The target is a Dothideomycetes protein annotated as "Tat pathway signal sequence", possibly one domain of it: MADFQGAPSNVTREAWTALLQPFYFNASSSELSTADVPSQTAVRVKNGGYLASLGVYHELHCLNQMRNFLYLRTSSALSASQIDYYHTHLDHCIEVLRLSSMCNADLSLYTFTWPKEENFTFLDAHSKTPRKCVDWTQVEEWSDRRKVELAPTVIMPEE

The starting design is a 94-residue minibinder: MVFKDVAKKLGFEISKNFGGLKPRDPQYEGISVMYDPFSQTMLIKKGNLLLAVTAEEEPDRYTLTRYINDEKVEKIEGLSLDEVVDKVLEMLAS

Computed backbone of the complex, before any changes:
């Protein structure tokens, strides 16, 4: 969708913000136990459960962070320390996405053609094979029903 | 400045101004702090006061949101690092 691509603007910022809005949700104790997380150290929320995020929202967050760095470099606004910080953060983001891609491997075909022009210096890639996708509307509705805002719902440490 | 560094500076300033003897311990005279790297937000709680400092997309721009008894009562956008530190310290002192 064109709303997600390109340099930072009101349109792209609004699109990514809306997509990531239900990043956090209120997880039950049974949902937490499936993640093998010790309940003693788990972050609680005032809604009676635990702070959690779906892996796909973590992946989307990682994509947005890489997009932000891509365009911030062209603005000449970044300091050397900002670049170093993004380097560390984006190394983690790349690893998350590598693992996710290998875990949920898309087996649809990419095919290749030669360009019709007289220049044959590259393969022209095509992803025209249909893919089986989840119904994103259902994922979004599930997350939205359960979403929490960190402030004020998170239970602060030592309360 | 990257918000992680801002969060460290703010935590240090809180410790210095509110009797903290352990800069890495967020519990200074009933003050609790946490940092969320995903939303780039620092939360600071003192009694019924909760402050949220969020990095904006623009460099050196921060949003400060104030909650009293879990109700949002004020939101100030576009603060610089020095401005947001001053505002937080002022609100914690009252």
């Amino acid at each position: 969708m064109a709303d997600f691509q390109g340099a930072p603007s009101n349109v792209t910022r609004e699109a990514w913000t809306a997509l990531l809005q239900p990043f956090y949700f209120n997880a039950s104790s049974s949902e937490l136990s499936t993640a093998d997380v010790p309940s003693q150290t788990a972050v609680r929320v005032k809604n009676g459960g635990y702070l959690a995020s779906l892996g796909v929202y973590h992946e989307l967050h990682c994509l947005n962070q890489m997009r932000n760095f891509l365009y911030l470099r062209t603005s000449s606004a970044l300091s050397a320390s900002q670049i170093d910080y993004y380097h560390t953060h984006l190394d983690h983001c790349i690893e998350v996405l590598r693992l996710s891609s290998m875990c949920n491997a898309d087996l649809s075909l990419y095919t290749f053609t030669w360009p019709k022009e007289e220049n044959f210096t590259f393969l022209d890639a095509h992803s025209k094979t249909p893919r089986k996708c989840v119904d994103w509307t259902q994922v979004e509705e599930w997350s939205d029903r359960r979403k929490v805002e960190l402030a004020p719902t998170v239970i602060m440490p030592e309360e | 400045m990257v918000f992680k560094d801002v969060a460290k500076k703010l935590g240090f300033e809180i410790s210095k101004n509110f009797g903290g003897l352990k800069p890495r311990d967020p519990q200074y005279e009933g003050i609790s702090v946490m940092y969320d790297p995903f939303s780039q937000t620092m939360l600071i709680k003192k009694g019924n006061l909760l402050l949220a400092v969020t990095a904006e997309e623009e460099p050196d721009r921060y949003t400060l949101t104030r909650y009293i008894n879990d109700e949002k009562v004020e939101k100030i956008e576009g603060l610089s690092l020095d401005e947001v530190v001053d505002k937080v310290l002022e609100m914690l002192a009252s």

The site has several parts. The binder's Phe38 sits against the target's Phe23, His58 and His61, with the binder's Asp36 hydrogen-bonded to the target's Tyr24 nearby. The binder's sheet lies on the target's C-terminal loop, from Leu150 to Pro157, and its N-terminus meets the target helix carrying Gln82 and Tyr85. Salt bridges join the binder's Glu57 and Asp70 to the target's Arg13 and Lys46, respectively.

All the structures and outcomes here are a structural model's predictions, plausible but never measured. Each mutant is made from the best design so far, the incumbent, and compared with it.

We begin with S39F, at a loop serine that only grazes the target's Leu150. For this mutant, the predicted strength of binding grows, and it becomes the incumbent. Phe39 packs on the target's Phe23 and Tyr24, so the likely gain comes from covering an aromatic surface that a small polar side chain left unused.

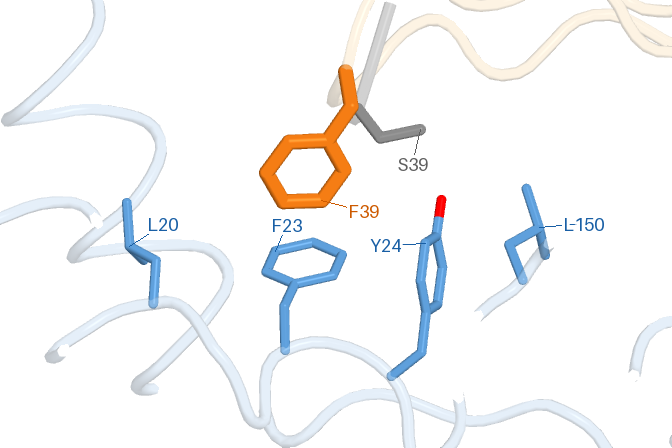
S39F near the target's Leu20, Phe23, Tyr24 and Leu150, with the old side chain gray, the new one orange and target residues blue. Dashes in these pictures mark polar contacts in a single prediction; the text follows the consensus of the predictions, so the two can differ.

K45A shortens a strand lysine that rests on the target's Met156. Here the replacement lowers predicted binding, and the incumbent stays. Ala45 still reaches Met156, but the binder's Gln40 loses its packing on the target's Tyr85. The local contacts offer no clear explanation.

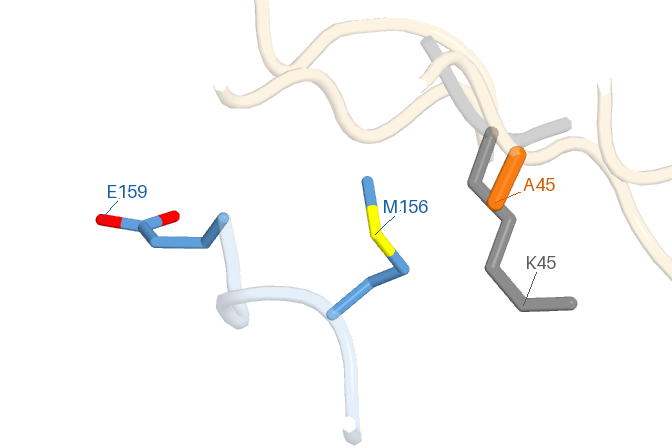
K45A beside the target's Met156 and Glu159.

The next mutant combines K45A with Y35H and E58Y. The binder's Lys45 lies on the target's Met156, its Tyr35 brushes the target's Tyr85, and its Glu58 has no steady partner. The trio appears to improve binding in the model, and all three are carried forward. Ala45 keeps Met156, while neither His35 nor Tyr58 makes steady contact in this structure, so the gain is unexplained. Evidently a replacement that loses alone can belong to a winning set.

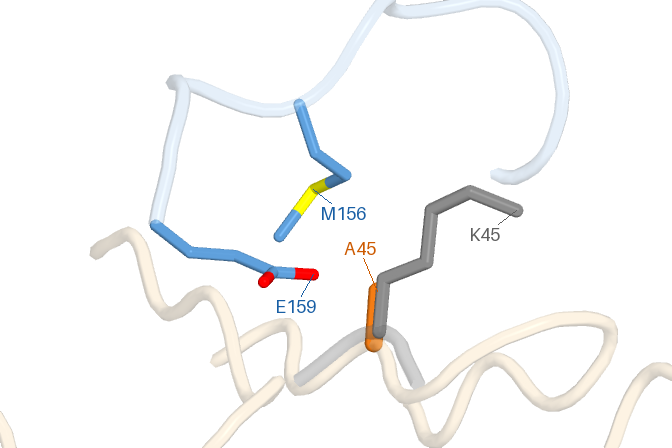
K45A, one of three replacements, with the target's Met156 and Glu159.

V33Q changes a strand valine at the fringe of the target's Met156 and Pro157. Predicted binding suffers, and the mutant is dropped. Gln33 is just as marginal, while the binder's Ser32 stops packing on Met156 and its Met34 picks up the target's Val154. A small shift of the strand may be responsible.

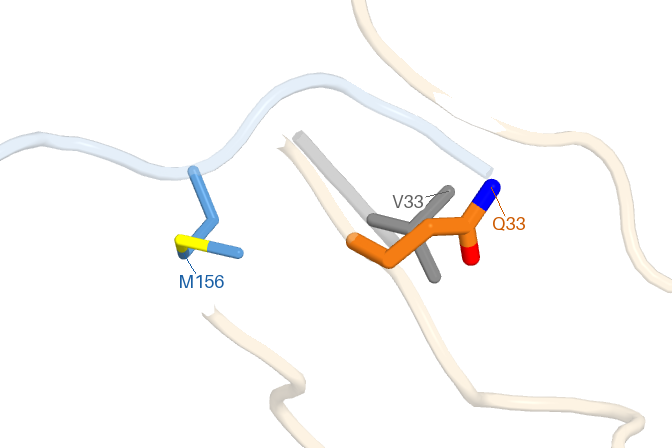
V33Q next to the target's Met156.

D36H, E57A, P59A and D70E come together. On the target, Asp36 bonds to Tyr24, Glu57 pairs with Arg13, Pro59 lies against Ala77, Leu78 and Gln82, and Asp70 pairs with Lys46. This mutant is predicted to be by far the weaker binder and is set aside. The model cannot place it reliably, so there are no new contacts to read. Disturbing several polar anchors at once is a plausible cause, but no one replacement can be blamed.

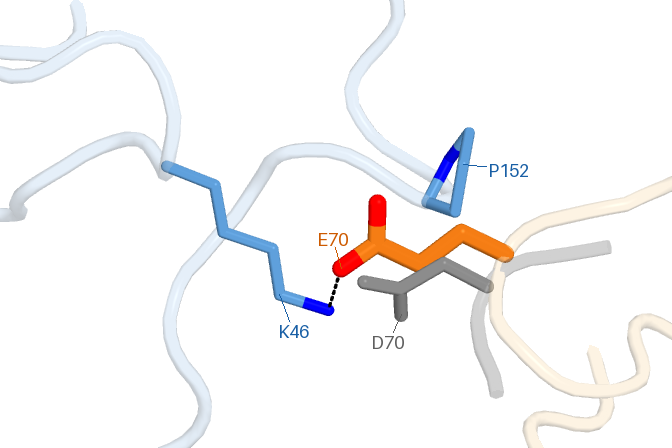
D70E with the target's Lys46 and Pro152.

E57Q takes the charge off the glutamate that pairs with the target's Arg13 and packs on its Leu72. If you make this replacement, computed binding goes down, so Glu57 stays. Gln57 only skims the target's Pro8, Arg13 and Leu72. Since the two side chains are nearly the same size, the lost salt bridge is the likely cost.

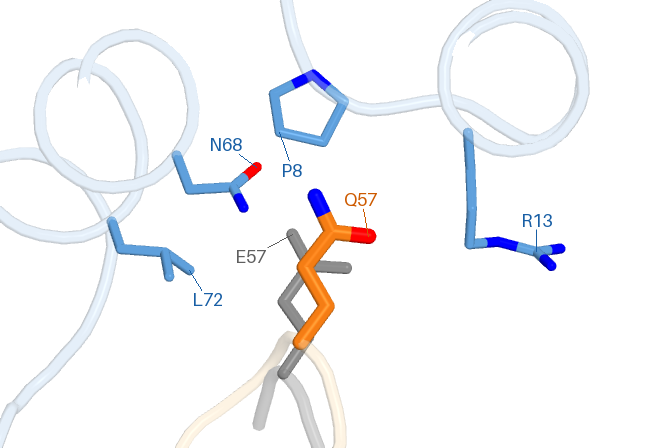
E57Q among the target's Pro8, Arg13, Asn68 and Leu72.

K4I replaces a first-helix lysine that has no steady contact in the incumbent. The predicted strength of binding grows, and this is the new incumbent. Ile4 packs on the target's Ser81, Gln82 and Tyr85, and the binder's Met1 and Val2 gain contacts too, although its Pro37 and Gln40 lose theirs with Tyr85. A compact hydrophobic side chain probably seats the N-terminus on this helix better than a flexible, charged one.

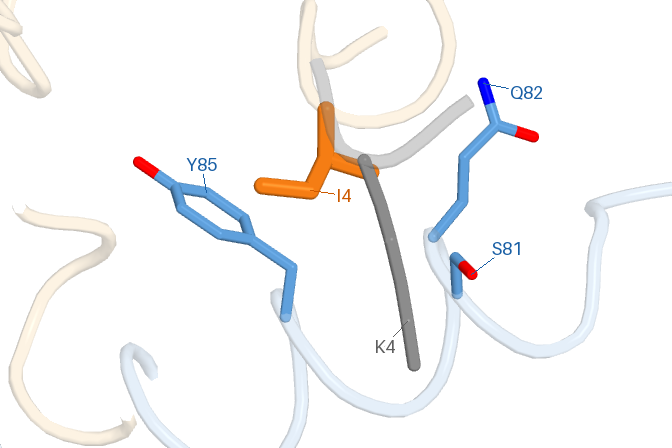
K4I against the target's Ser81, Gln82 and Tyr85, with the old binder laid onto the new pose.

V85A trims a valine in the binder's second helix that makes no steady contact with the target. Here predicted binding holds about steady, and the incumbent is retained. Ala85 makes no steady contact either, as expected this far from the interface.

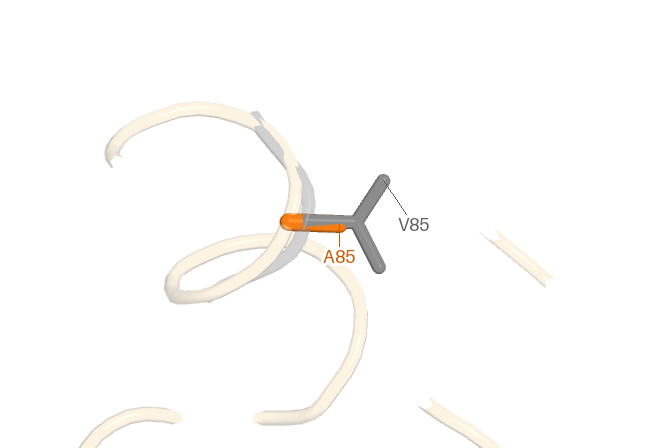
V85A, with no target residue close enough to draw.

D70K reverses the charge of the aspartate that pairs with the target's Lys46 and packs on its Pro152. In the model this appears to impair binding, and Asp70 is kept. Lys70 finds other partners on the target, bonding to the backbone of Pro152 and Val154 and forming a salt bridge with Glu159. But the Lys46 pairing is gone, as is the bond from the binder's Ser32 to the target's Pro157 backbone. New bonds to a presumably mobile chain end seem a poor exchange.

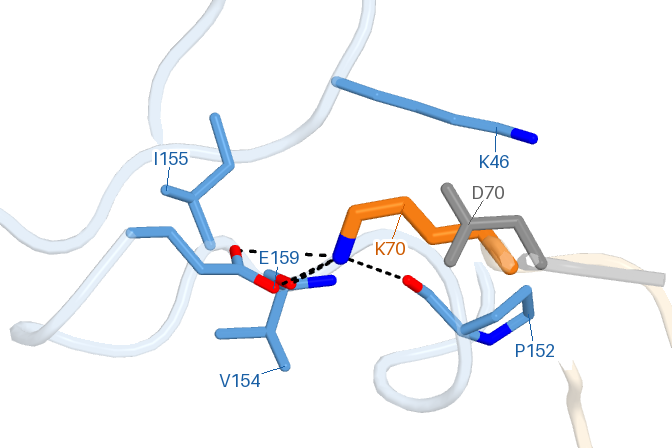
D70K with the target's Lys46, Pro152, Val154 and Glu159.

Next come S32N, F38S, F39L and A52I. On the target, Ser32 bonds to the Pro157 backbone, Phe38 contacts Phe23, Tyr24, His58 and His61, Phe39 shares Phe23 and Tyr24, and Ala52 just reaches Ala151. Predicted binding suffers severely, and the set is discarded. No trustworthy pose emerges. Removing both rings from the aromatic patch is the obvious suspect, though the other replacements may contribute.

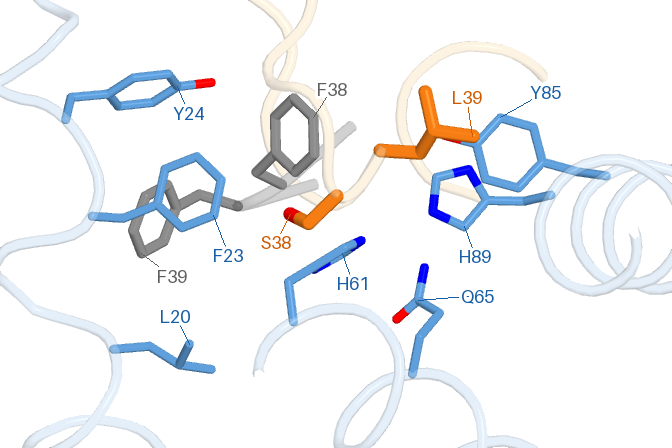
F38S and F39L near the target's Phe23, Tyr24 and His61, with the mutant laid onto the earlier design's pose.

Another mutant carries Y28F, I31T, V33Q and P59E. Tyr28 and Pro59 have no steady contacts in the incumbent, while Ile31 grazes the target's Glu159 and Val33 its Met156 and Pro157. This is predicted to be the stronger binder, and all four are adopted. Phe28, Thr31 and Gln33 engage the target no more than their predecessors, but Glu59 forms a salt bridge with its Arg13. Elsewhere, the binder's Gln40 takes over from its His35 on the target's Tyr85, and its Asp5 meets the target's Gln82. The new charge pair is an appealing explanation, particularly as V33Q lost alone, but it is never tested separately.

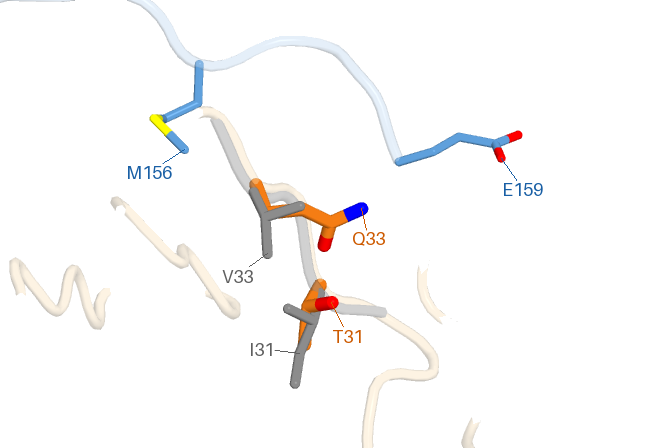
V33Q and I31T beside the target's Met156 and Glu159.

V2W enlarges a valine that packs on the target's Gln82, Tyr85 and Tyr86 and bonds to Gln82 through its backbone. If you make this replacement, computed binding goes down sharply, so Val2 remains. Trp2 touches the target's Leu78, Gln82 and Tyr86, but gives up Tyr85 and the backbone bond, and the binder's Ile4 comes off the target's Ser81 and Gln82. The indole is probably too bulky to let the N-terminus settle.

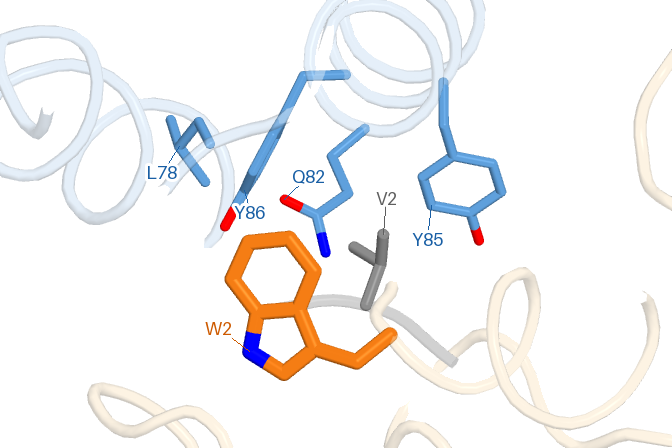
V2W among the target's Leu78, Gln82, Tyr85 and Tyr86.

F18Y, A52L, E57K and E59D are tried as a group. On the target, Phe18 packs on His89 and His92, Ala52 skims Ala151, Glu57 now bonds to Asn64 and Asn68, and Glu59 pairs with Arg13. The predicted strength of binding shrinks greatly, and none is kept. The placement is too uncertain to give contacts. A lysine and a shortened acid may suit the neighbourhood of Arg13 poorly, but that is conjecture.

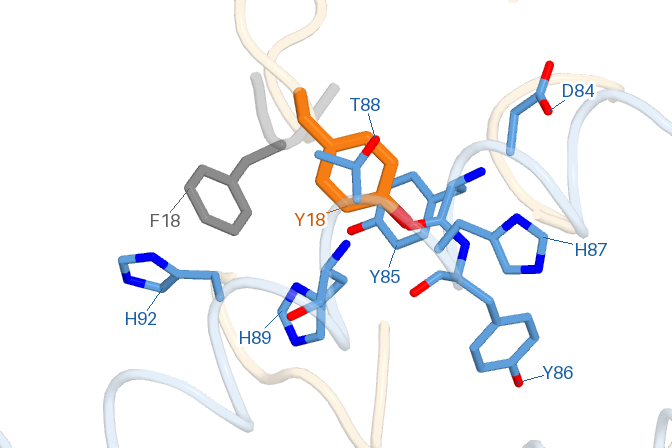
F18Y near the target's Tyr85, His89 and His92, with the mutant laid onto the earlier design's pose.

F18Y returns with D5S, P37A and L43V. On the target, Phe18 lies on His89 and His92, Asp5 bonds to Ser79 and packs on Gln82, Pro37 lightly touches His61, Gln65, Tyr85 and His89, and Leu43 covers Leu150, Ala151 and Met156. Here the replacements lower predicted binding greatly, and the incumbent stands. Tyr18 trades the histidines for Tyr85, Ser5 loses Ser79, Ala37 remains peripheral, and Val43 reaches only Met156. Packing thins in several places, and any of them could matter.

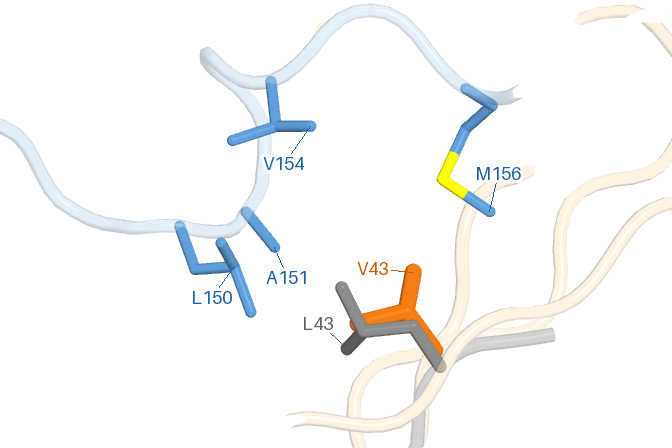
L43V with the target's Leu150, Ala151, Val154 and Met156.

F18H, Q33L, D36V and Y67L make up the next mutant. On the target, Phe18 rests on His89 and His92, Gln33 brushes Met156 and Pro157, Asp36 bonds to Tyr24 and packs on it and Leu150, and Tyr67 covers Ala151 and Pro152. The combination appears to impair modelled binding badly and is rejected. Leu33 and Leu67 keep the same partners, but His18 has no steady contact, and Val36 packs without the hydrogen bond. Those two losses are reasonable candidates, though neither is isolated.

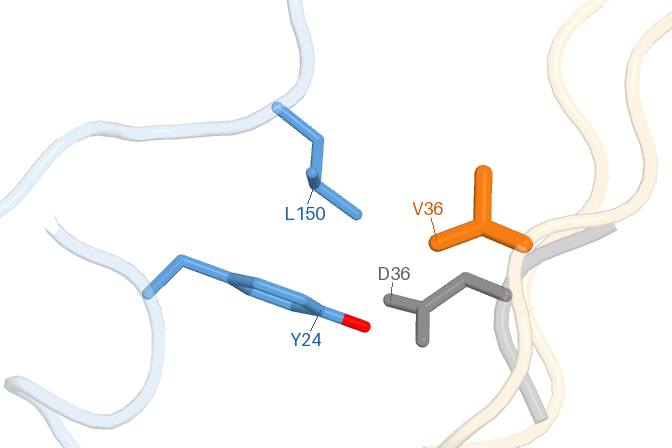
D36V against the target's Tyr24 and Leu150.

D5S is then made alone, removing the aspartate that bonds to the target's Ser79 and packs on its Gln82. Predicted binding suffers heavily, and Asp5 stays. Ser5 scarcely reaches Gln82, the binder's Val2 loses its backbone bond there, and its Ile4 leaves the target's Ser81 and Gln82. The aspartate probably pins the whole N-terminal segment, and its loss could be enough to account for the earlier mutant containing D5S.

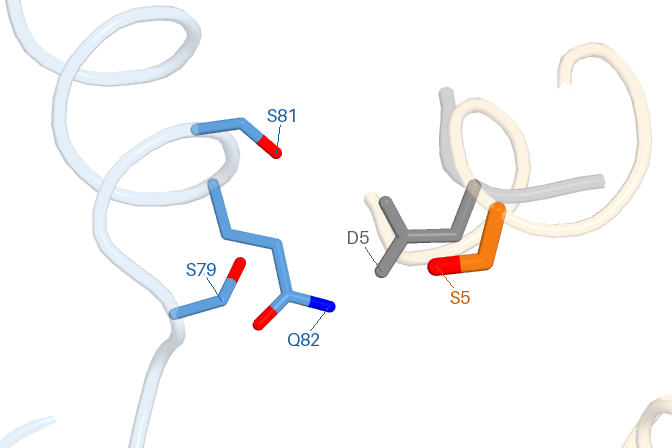
D5S beside the target's Ser79, Ser81 and Gln82.

The best design overall is therefore the one that acquired Y28F, I31T, V33Q and P59E, on top of S39F, Y35H, K45A, E58Y and K4I. It is predicted to bind far better than the start, with a confidently modelled interface: MVFIDVAKKLGFEISKNFGGLKPRDPQFEGTSQMHDPFFQTMLIAKGNLLLAVTAEEYEDRYTLTRYINDEKVEKIEGLSLDEVVDKVLEMLAS

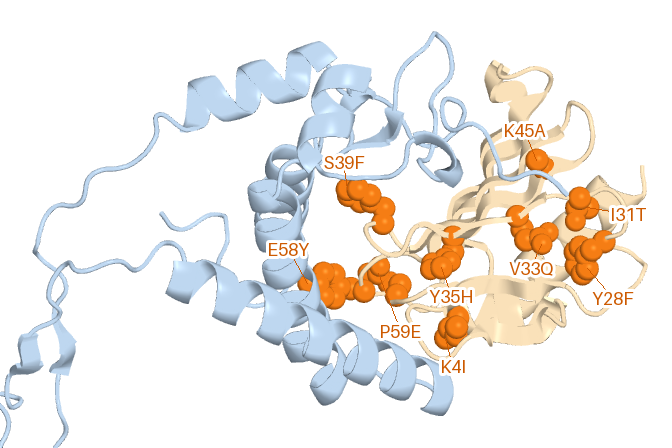
The final complex, with the target pale blue, the binder pale orange and the side chains that differ from the start as orange spheres.

The predictions favor a binder that meets the target's Leu20, Phe23, Tyr24, His58 and His61 with aromatic rings at positions 38 and 39, with Asp36 alongside to bond to Tyr24. Against the target helix bearing Gln82 and Tyr85, they favor compact hydrophobes at 2 and 4, secured by Asp5 bonding to the target's Ser79. Acids suit the target's basic residues: Asp70 for Lys46, and Glu59 for Arg13, with the binder's Glu57 and Tyr58 finally bonding to the target's Asn68.

The model also keeps the binder's Phe18 on the target's His89 and His92, and the binder's Met34, Leu43, Leu50 and Tyr67 on the target's C-terminal loop, though none of these is tested alone. What the predictions disfavor is a bulky ring at 2, a serine at 5, loss of the charge at 57, a reversed charge at 70, and changing several anchoring residues at once.